Biochemist: The target is a bacterial MaoC-like domain-containing protein.

Target sequence: MEVHGSNLDGFELCRTFSNGRQKHNYASCMKQQRTENLKIGADLIPIKKMVTMGQIRMYADASGDYNPIHIDEEFGKNSQFGRNIGHGMMAAATISELMAESFGTAWYNTGKMKMRFRSPVYPGDEIQTSGQVKKLEDTTNSSHITCSVVIISQDGDVIISGETSVTVDKSAPDDA

Starting binder: MIEIGEELDIPLSSSDPADQSEFVVGETPRREELLRRVLPPGEKPTAADFIRVAELVWREERR

Co-folded model of the target and the binder:
Amino acid sequence: MEVHGSNLDGFELCRTFSNGRQKHNYASCMKQQRTENLKIGADLIPIKKMVTMGQIRMYADASGDYNPIHIDEEFGKNSQFGRNIGHGMMAAATISELMAESFGTAWYNTGKMKMRFRSPVYPGDEIQTSGQVKKLEDTTNSSHITCSVVIISQDGDVIISGETSVTVDKSAPDDA
Amino acid sequence: MIEIGEELDIPLSSSDPADQSEFVVGETPRREELLRRVLPPGEKPTAADFIRVAELVWREERR
């Protein structure tokens, strides 16, 4: 499904991303104020997701990861977790979404994420992905921004914690 | 499978082969379709490519 007006023209986030052309949710990707205050301590706008078995099965189909811990109810019940768990990369993608919402195409072009998997995510969880600016390193033409990031479940469990970085151009002379 | 306590470092625009091995579990028509959107033919996917695939999957449910 594609989003209109958000062709790959700019990505649009809509649109498709750097390695493909596409869509989405165009406005999000282009917002300059996604970094409300580029200073240490500033909070990014958090993202919430509901983890369902439907989402887990769709990710299994999309990734080819059919490990029964994710999709076989009996296997999950008999596992060390007592139930199925979501894929770690499925949850990790919400960190990428957090950064793309804030920094747009700069995220996909320059971004890096480093993360540690702390706890499993379960079907039925609501997870919140949050980030905060940790470091800013300015050069003449760009800012290199480092954020701390975390995914936390409704019960307060940390699913993933980590650090991201992105480089944003200061003097791109487009609409200025 | 990623284990609890494991740490990953993923550059979003890497083509480094070392980034590839830990996330490819099997092949499906859907996986190949989505990967074609994010990387050139014949290239092996990296963890970053599967992050992008996962973002596409989240967006499909949201619709």
């Amino acid at each position: 499904m594609e989003v209109h007006g958000s062709n790959l023209d700019g990505f649009e986030l809509c649109r498709t991303f750097s390695n493909g052309r596409q869509k989405h949710n165009y406005a999000s990707c282009m917002k300059q104020q996604r970094t409300e205050n580029l200073k240490i301590g500033a909070d990014l706008i958090p993202i919430k997701k509901m983890v369902t078995m439907g989402q887990i099965r769709m990710y299994a189909d999309a990734s080819g990861d059919y490990n029964p811990i994710h999709i076989d109810e009996e296997f999950g019940k008999n596992s060390q977790f007592g139930r199925n768990i979501g894929h770690g990369m499925m949850a990790a993608a919400t960190i990428s979404e957090l950064m793309a919402e804030s920094f747009g195409t700069a995220w996909y072009n320059t971004g890096k994420m480093k993360m540690r998997f702390r706890s499993p995510v379960y079907p039925g969880d609501e997870i919140q992905t949050s980030g905060q600016v940790k470091k800013l390193e300015d050069t003449t033409n760009s800012s290199h921004i480092t954020c701390s990031v975390v995914i936390i479940s409704q019960d307060g469990d940390v699913i993933i914690s980590g650090e991201t970085s992105v480089t944003v151009d200061k003097s791109a002379p487009d609409d200025a | 499978m990623i284990e609890i306590g494991e740490e990953l470092d993923i550059p979003l625009s890497s083509s480094d082969p070392a980034d590839q091995s830990e996330f490819v579990v099997g092949e499906t028509p859907r996986r190949e379709e989505l990967l074609r959107r994010v990387l050139p033919p014949g290239e092996k996917p990296t963890a970053a490519d599967f992050i992008r695939v996962a973002e596409l999957v989240w967006r499909e449910e949201r619709r």

Structural biologist: Every structure and binding outcome here is computed, not measured.

Biochemist: What happens on changing the binder's isoleucine 4 to valine, isoleucine 10 to leucine and glutamate 55 to arginine?

Structural biologist: Ile4 touches target Arg118 through Pro120, Ile10 target Met113 and Met115, and Glu55 target Ser96 and Tyr108. Predicted binding is weaker, with no reliable pose to explain why.

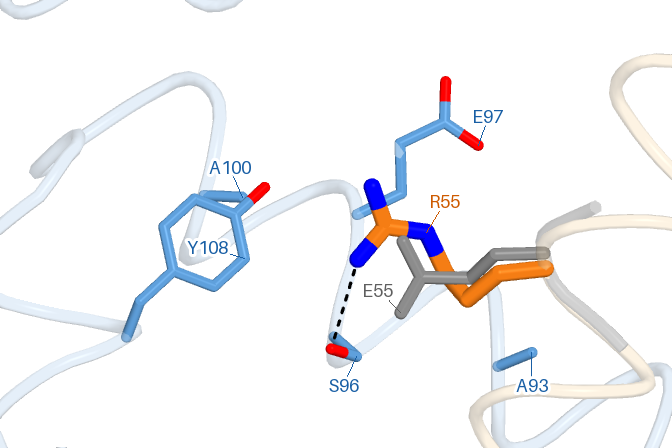
Glutamate 55 to arginine near target Ser96 and Tyr108, with the old side chain gray, the new orange and target residues blue. In every panel, a dashed line is a polar contact in that particular model; a bond that most other predictions lack is treated as absent in the text.

Biochemist: And isoleucine 4 to valine, glutamate 6 to aspartate, alanine 54 to valine and glutamate 55 to arginine?

Structural biologist: Besides those Ile4 and Glu55 contacts, Glu6 pairs with target Phe117's backbone, and helical Ala54 touches target Tyr59. Predicted binding is far stronger, making this mutant the parent sequence. Val54 adds target Ala93, while Arg55 meets target Glu97 and forms a salt bridge with Glu101. Fuller packing and complementary charge probably help, though the arginine did not suffice in the previous mutant.

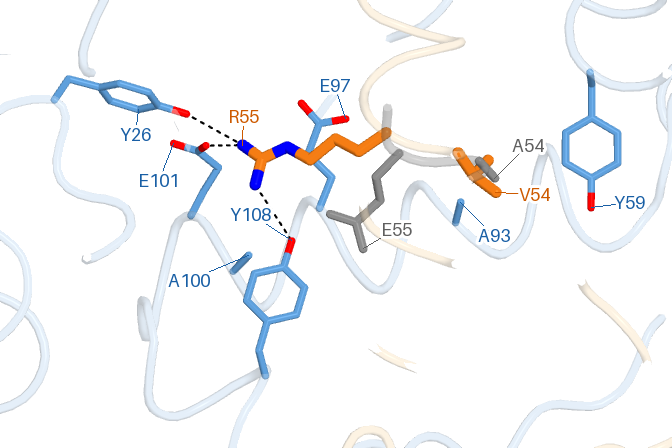
Glutamate 55 to arginine and alanine 54 to valine, with target Tyr59, Ala93, Glu97 and Glu101.

Biochemist: What about isoleucine 10 to valine, leucine 12 to tyrosine, valine 25 to tyrosine and arginine 30 to lysine?

Structural biologist: Ile10 contacts target Met113 and Met115, Leu12 target Trp107 and Tyr108, Val25 target Ser63 through Asp65, and Arg30 target Asp61. The combination is predicted to be very damaging. Its placement is uncertain; the tyrosines may crowd the loop contacts.

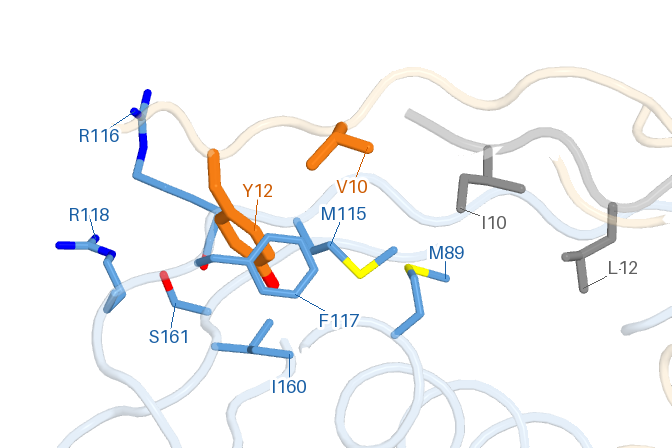
Leucine 12 to tyrosine and isoleucine 10 to valine, overlaid on the parent pose, with target Met115 and Phe117.

Biochemist: How about isoleucine 10 to leucine, serine 13 to alanine and glutamate 22 to proline?

Structural biologist: Ile10 lies against target Met113 and Met115, Ser13 grazes target Asn109, and Glu22 touches target Met89. These edits are predicted to be tolerated, without gain, so the parent sequence stays. Leu10 keeps the backbone bond to target Met113 and Pro22 still meets target Met89, which may explain the tolerance.

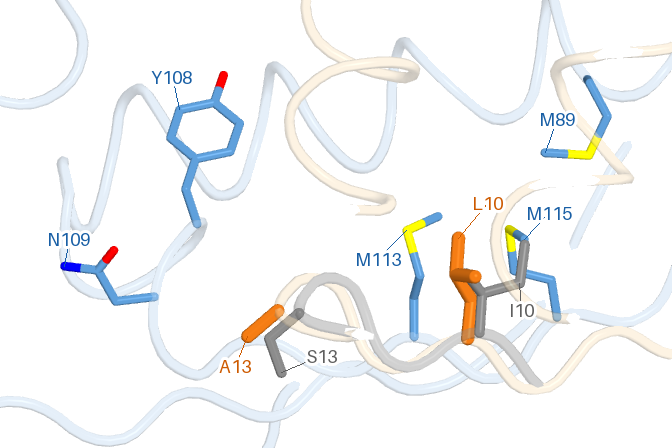
Isoleucine 10 to leucine and serine 13 to alanine, with target Asn109, Met113 and Met115.

Biochemist: Methionine 1 to glutamate, valine 24 to leucine, tryptophan 58 to threonine and glutamate 61 to asparagine?

Structural biologist: Met1 touches target Asn67 and Ile69, and Trp58 sits among target Lys49, Gln55, Met90 and Thr94; the others make marginal contact. Predicted binding is far weaker, without a dependable pose. Threonine probably cannot fill the large ring's space.

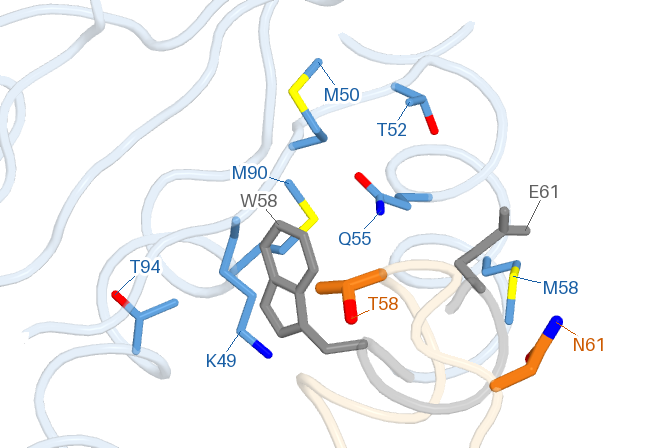
Tryptophan 58 to threonine and glutamate 61 to asparagine, with target Gln55, Met58 and Met90.

Biochemist: What of leucine 12 to tyrosine, glycine 26 to valine, valine 57 to asparagine and tryptophan 58 to arginine?

Structural biologist: Leu12 meets target Trp107, Gly26 bonds to target Ser63, Val57 covers target Met58 and Tyr59, and Trp58 contacts target Met90. This set is predicted to be severely damaging. No clear arrangement emerges, but lost hydrophobic packing is a plausible cause.

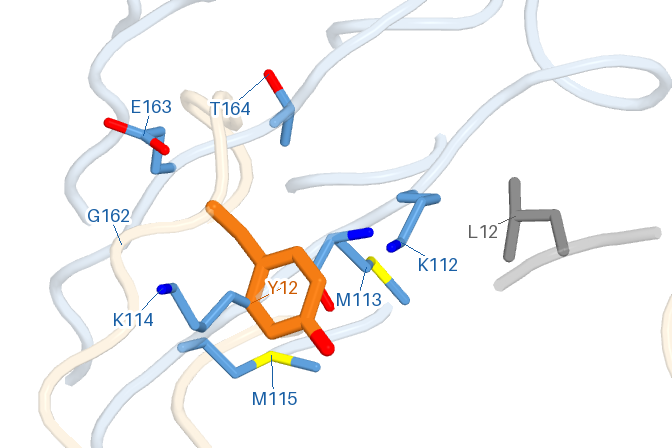
Leucine 12 to tyrosine, overlaid on the parent pose, with target Lys112 through Met115.

Biochemist: And aspartate 9 to glutamate, threonine 28 to serine, arginine 31 to valine and arginine 55 to glutamate?

Structural biologist: Asp9 touches target Lys114, Thr28 target Asp61, Arg31 target Ala62 and Ser63, and Arg55 target Glu97 and Glu101. Predicted binding is much weaker and the pose unresolved. Reversing the charge beside those target glutamates may contribute.

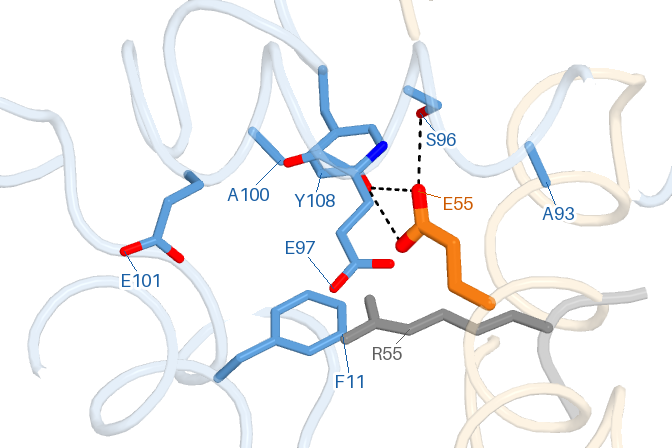
Arginine 55 to glutamate, with target Glu97, Glu101 and Tyr108.

Biochemist: Leucine 8 to valine, isoleucine 10 to leucine and arginine 62 to glutamate?

Structural biologist: On the binder's strand, Leu8 and Ile10 pair with target Met115 and Met113; Arg62 has no lasting partner. The mutant's predicted binding is far weaker, with no trustworthy pose. Leu10 was tolerated in one earlier mutant, so the double strand edit or the added negative charge may be responsible.

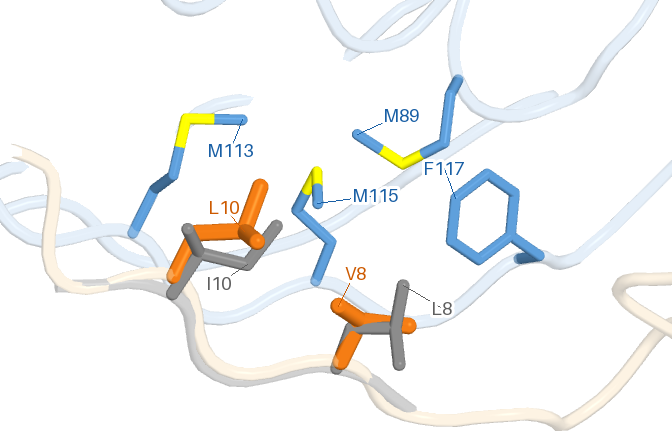
Isoleucine 10 to leucine and leucine 8 to valine, with target Met113, Met115 and Phe117.

Biochemist: What about leucine 12 to aspartate, valine 25 to histidine, leucine 34 to phenylalanine and arginine 62 to methionine?

Structural biologist: Leu12 rests against target Trp107 and Tyr108, and Val25 against target Gly64 and Asp65; the others contribute little contact. The edits are predicted to be highly damaging. The geometry is uncertain, but aspartate probably suits that aromatic patch poorly.

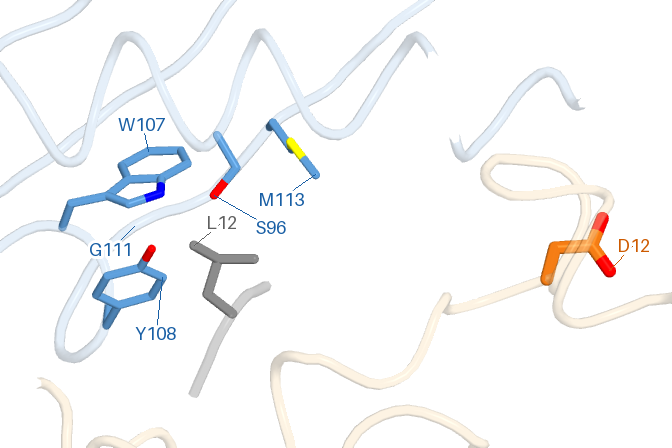
Leucine 12 to aspartate, overlaid on the parent pose, with target Trp107 and Tyr108.

Biochemist: Valine 4 to methionine, phenylalanine 23 to valine, arginine 31 to valine and arginine 62 to tyrosine?

Structural biologist: Val4 touches target Arg118 and Ser119, Phe23 target Met89, and Arg31 target Ala62 and Ser63, while Arg62 is unengaged. Predicted binding is far weaker. No convincing complex forms, perhaps because the shorter valines cannot preserve those contacts.

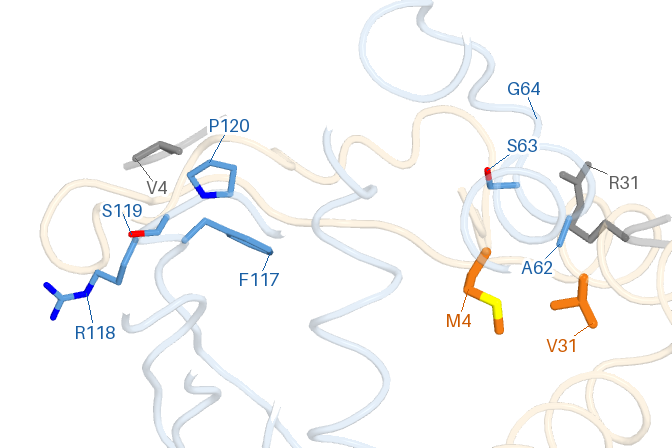
Valine 4 to methionine and arginine 31 to valine, overlaid on the parent pose, with target Ala62, Ser63 and Arg118.

Biochemist: And serine 13 to histidine, phenylalanine 23 to alanine and valine 54 to leucine?

Structural biologist: Ser13 brushes target Asn109, Phe23 meets target Met89, and Val54 fits against target Tyr59 and Ala93. Together they are predicted to be very damaging, leaving the pose unsettled. Alanine removes an aromatic ring, and leucine may overfill its site.

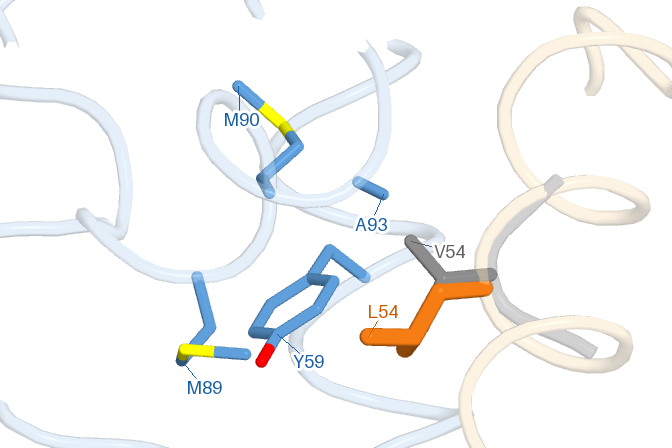
Valine 54 to leucine, with target Tyr59, Met90 and Ala93.

Biochemist: How about leucine 8 to valine, arginine 30 to leucine and glutamate 61 to glycine?

Structural biologist: Leu8 contacts target Phe117 and Met115's backbone, Arg30 touches target Asp61, and Glu61 skims target Met58. The trio is predicted to be advantageous and joins the parent sequence. Val8 packs against target Met115 and Phe117, Leu30 adds target Met58 and Ala62, and Gly61 bonds to target Gln55's backbone. Added nonpolar contact and glycine's flexibility may both help.

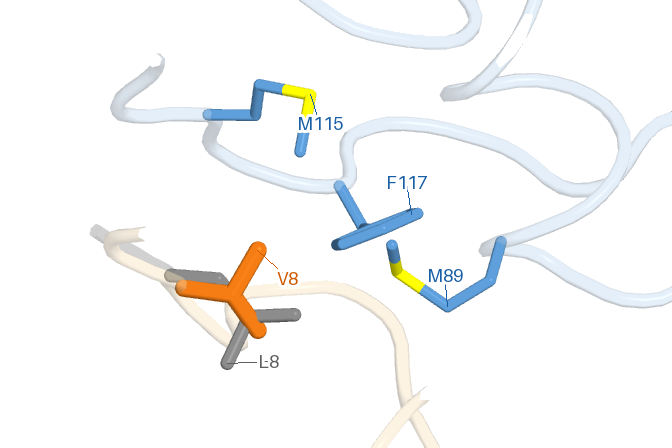
Leucine 8 to valine, with target Met89, Met115 and Phe117.

Biochemist: Methionine 1 to isoleucine, leucine 12 to valine, threonine 28 to tryptophan and glutamate 60 to glutamine?

Structural biologist: Met1 touches target Ile69, Leu12 target Trp107 and Glu60 target Met58, while Thr28 hydrogen-bonds to target Asp61's backbone. Predicted binding is much weaker, with no firm placement. Losing threonine's hydroxyl or leucine's reach could matter.

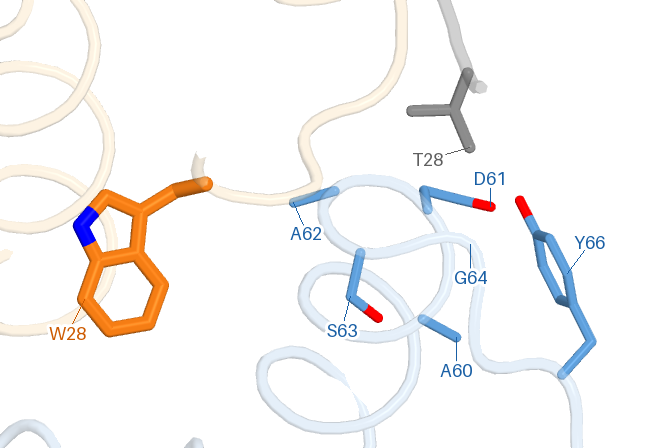
Threonine 28 to tryptophan, overlaid on the parent pose, with target Asp61 and Tyr66.

Biochemist: What of valine 24 to glutamine, alanine 48 to histidine, valine 53 to tryptophan and leucine 56 to isoleucine?

Structural biologist: Val24 and Val53 graze target Ser63 and Ala62, respectively; Ala48 touches target Tyr108, and Leu56 target Leu8. Predicted binding is far weaker. His48 adds target Trp107 and Trp53 reaches target Tyr59, but Ile56 loses target Leu8, and the binder's Val8 and Leu12 lose packing with target Met115 and Tyr108. The extra bulk may displace better contacts.

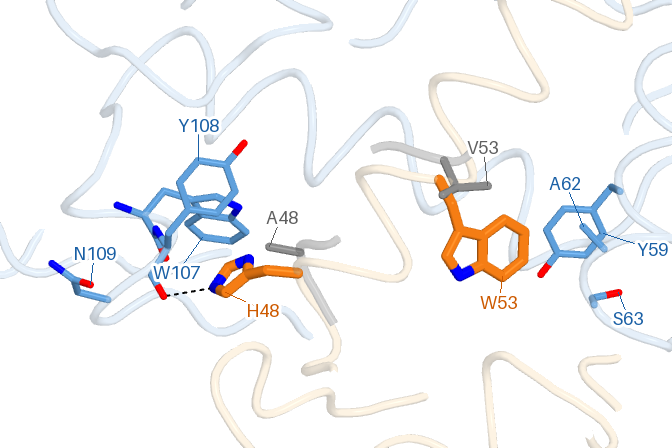
Alanine 48 to histidine and valine 53 to tryptophan, with target Tyr59, Trp107 and Tyr108.

Biochemist: And proline 11 to aspartate, valine 24 to arginine, valine 57 to tryptophan and glycine 61 to asparagine?

Structural biologist: Pro11 and Val24 hardly reach the target, Val57 lies against its Gln55, Met58 and Tyr59, and Gly61 bonds to its Gln55. These edits are predicted to be strongly damaging. Without a credible pose, crowding by tryptophan is only a guess.

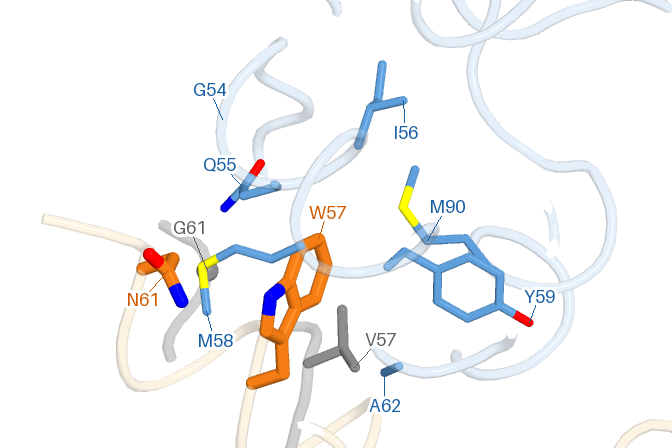
Valine 57 to tryptophan and glycine 61 to asparagine, with target Gln55, Met58 and Tyr59.

Biochemist: What about aspartate 6 to glutamate, serine 13 to glycine, arginine 55 to glutamate and glycine 61 to glutamate?

Structural biologist: Asp6 pairs with target Phe117, Ser13 brushes target Asn109, Arg55 bridges target Glu97 and Glu101, and Gly61 bonds to target Gln55. Predicted binding is weaker. Glu55 hydrogen-bonds to target Ser96 and Tyr108, and Glu61 to target Thr52, apparently too little to replace the salt bridges and the backbone bond to target Gln55.

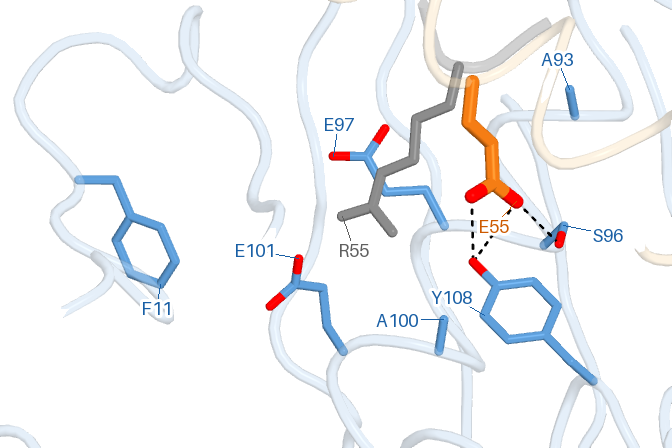
Arginine 55 to glutamate, with target Ser96, Glu97, Glu101 and Tyr108.

Biochemist: Which design is best overall?

Structural biologist: The current parent sequence, carrying Val4, Asp6, Val8, Leu30, Val54, Arg55 and Gly61. Its predicted binding is far stronger than the starting binder's.

Final binder: MIEVGDEVDIPLSSSDPADQSEFVVGETPLREELLRRVLPPGEKPTAADFIRVVRLVWREGRR

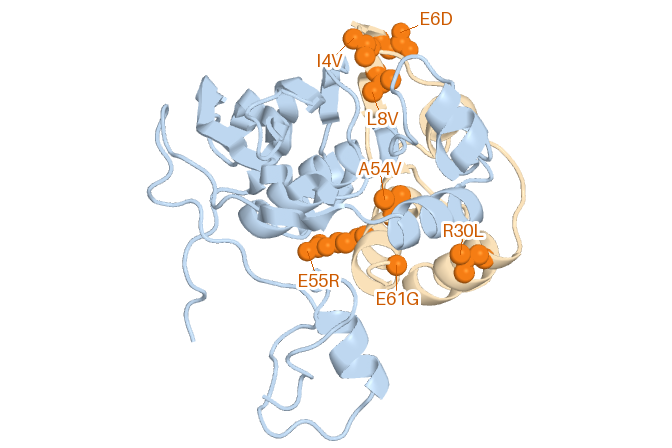
The final complex, with the target pale blue, the binder pale orange and side chains differing from the start as orange spheres.

Biochemist: What does this target want from a binder?

Structural biologist: The predictions favor a strand paired with target Met113 through Phe117, bearing aliphatic side chains at binder positions 8 and 10. They favor leucine at 12 against target Trp107 and Tyr108, phenylalanine at 23 against target Met89, and leucine at 30 near target Met58. Toward the binder's end, they prefer compact valines at 54 and 57, arginine at 55 facing the target's glutamates, tryptophan at 58 against target Met90, and glycine at 61.

They disfavor mutants that replace the binder's Leu12 or Trp58, shrink Phe23, make position 55 acidic, or put bulky rings at 25, 28, 53 or 57. Because the edits come in groups, each single-position preference remains an inference.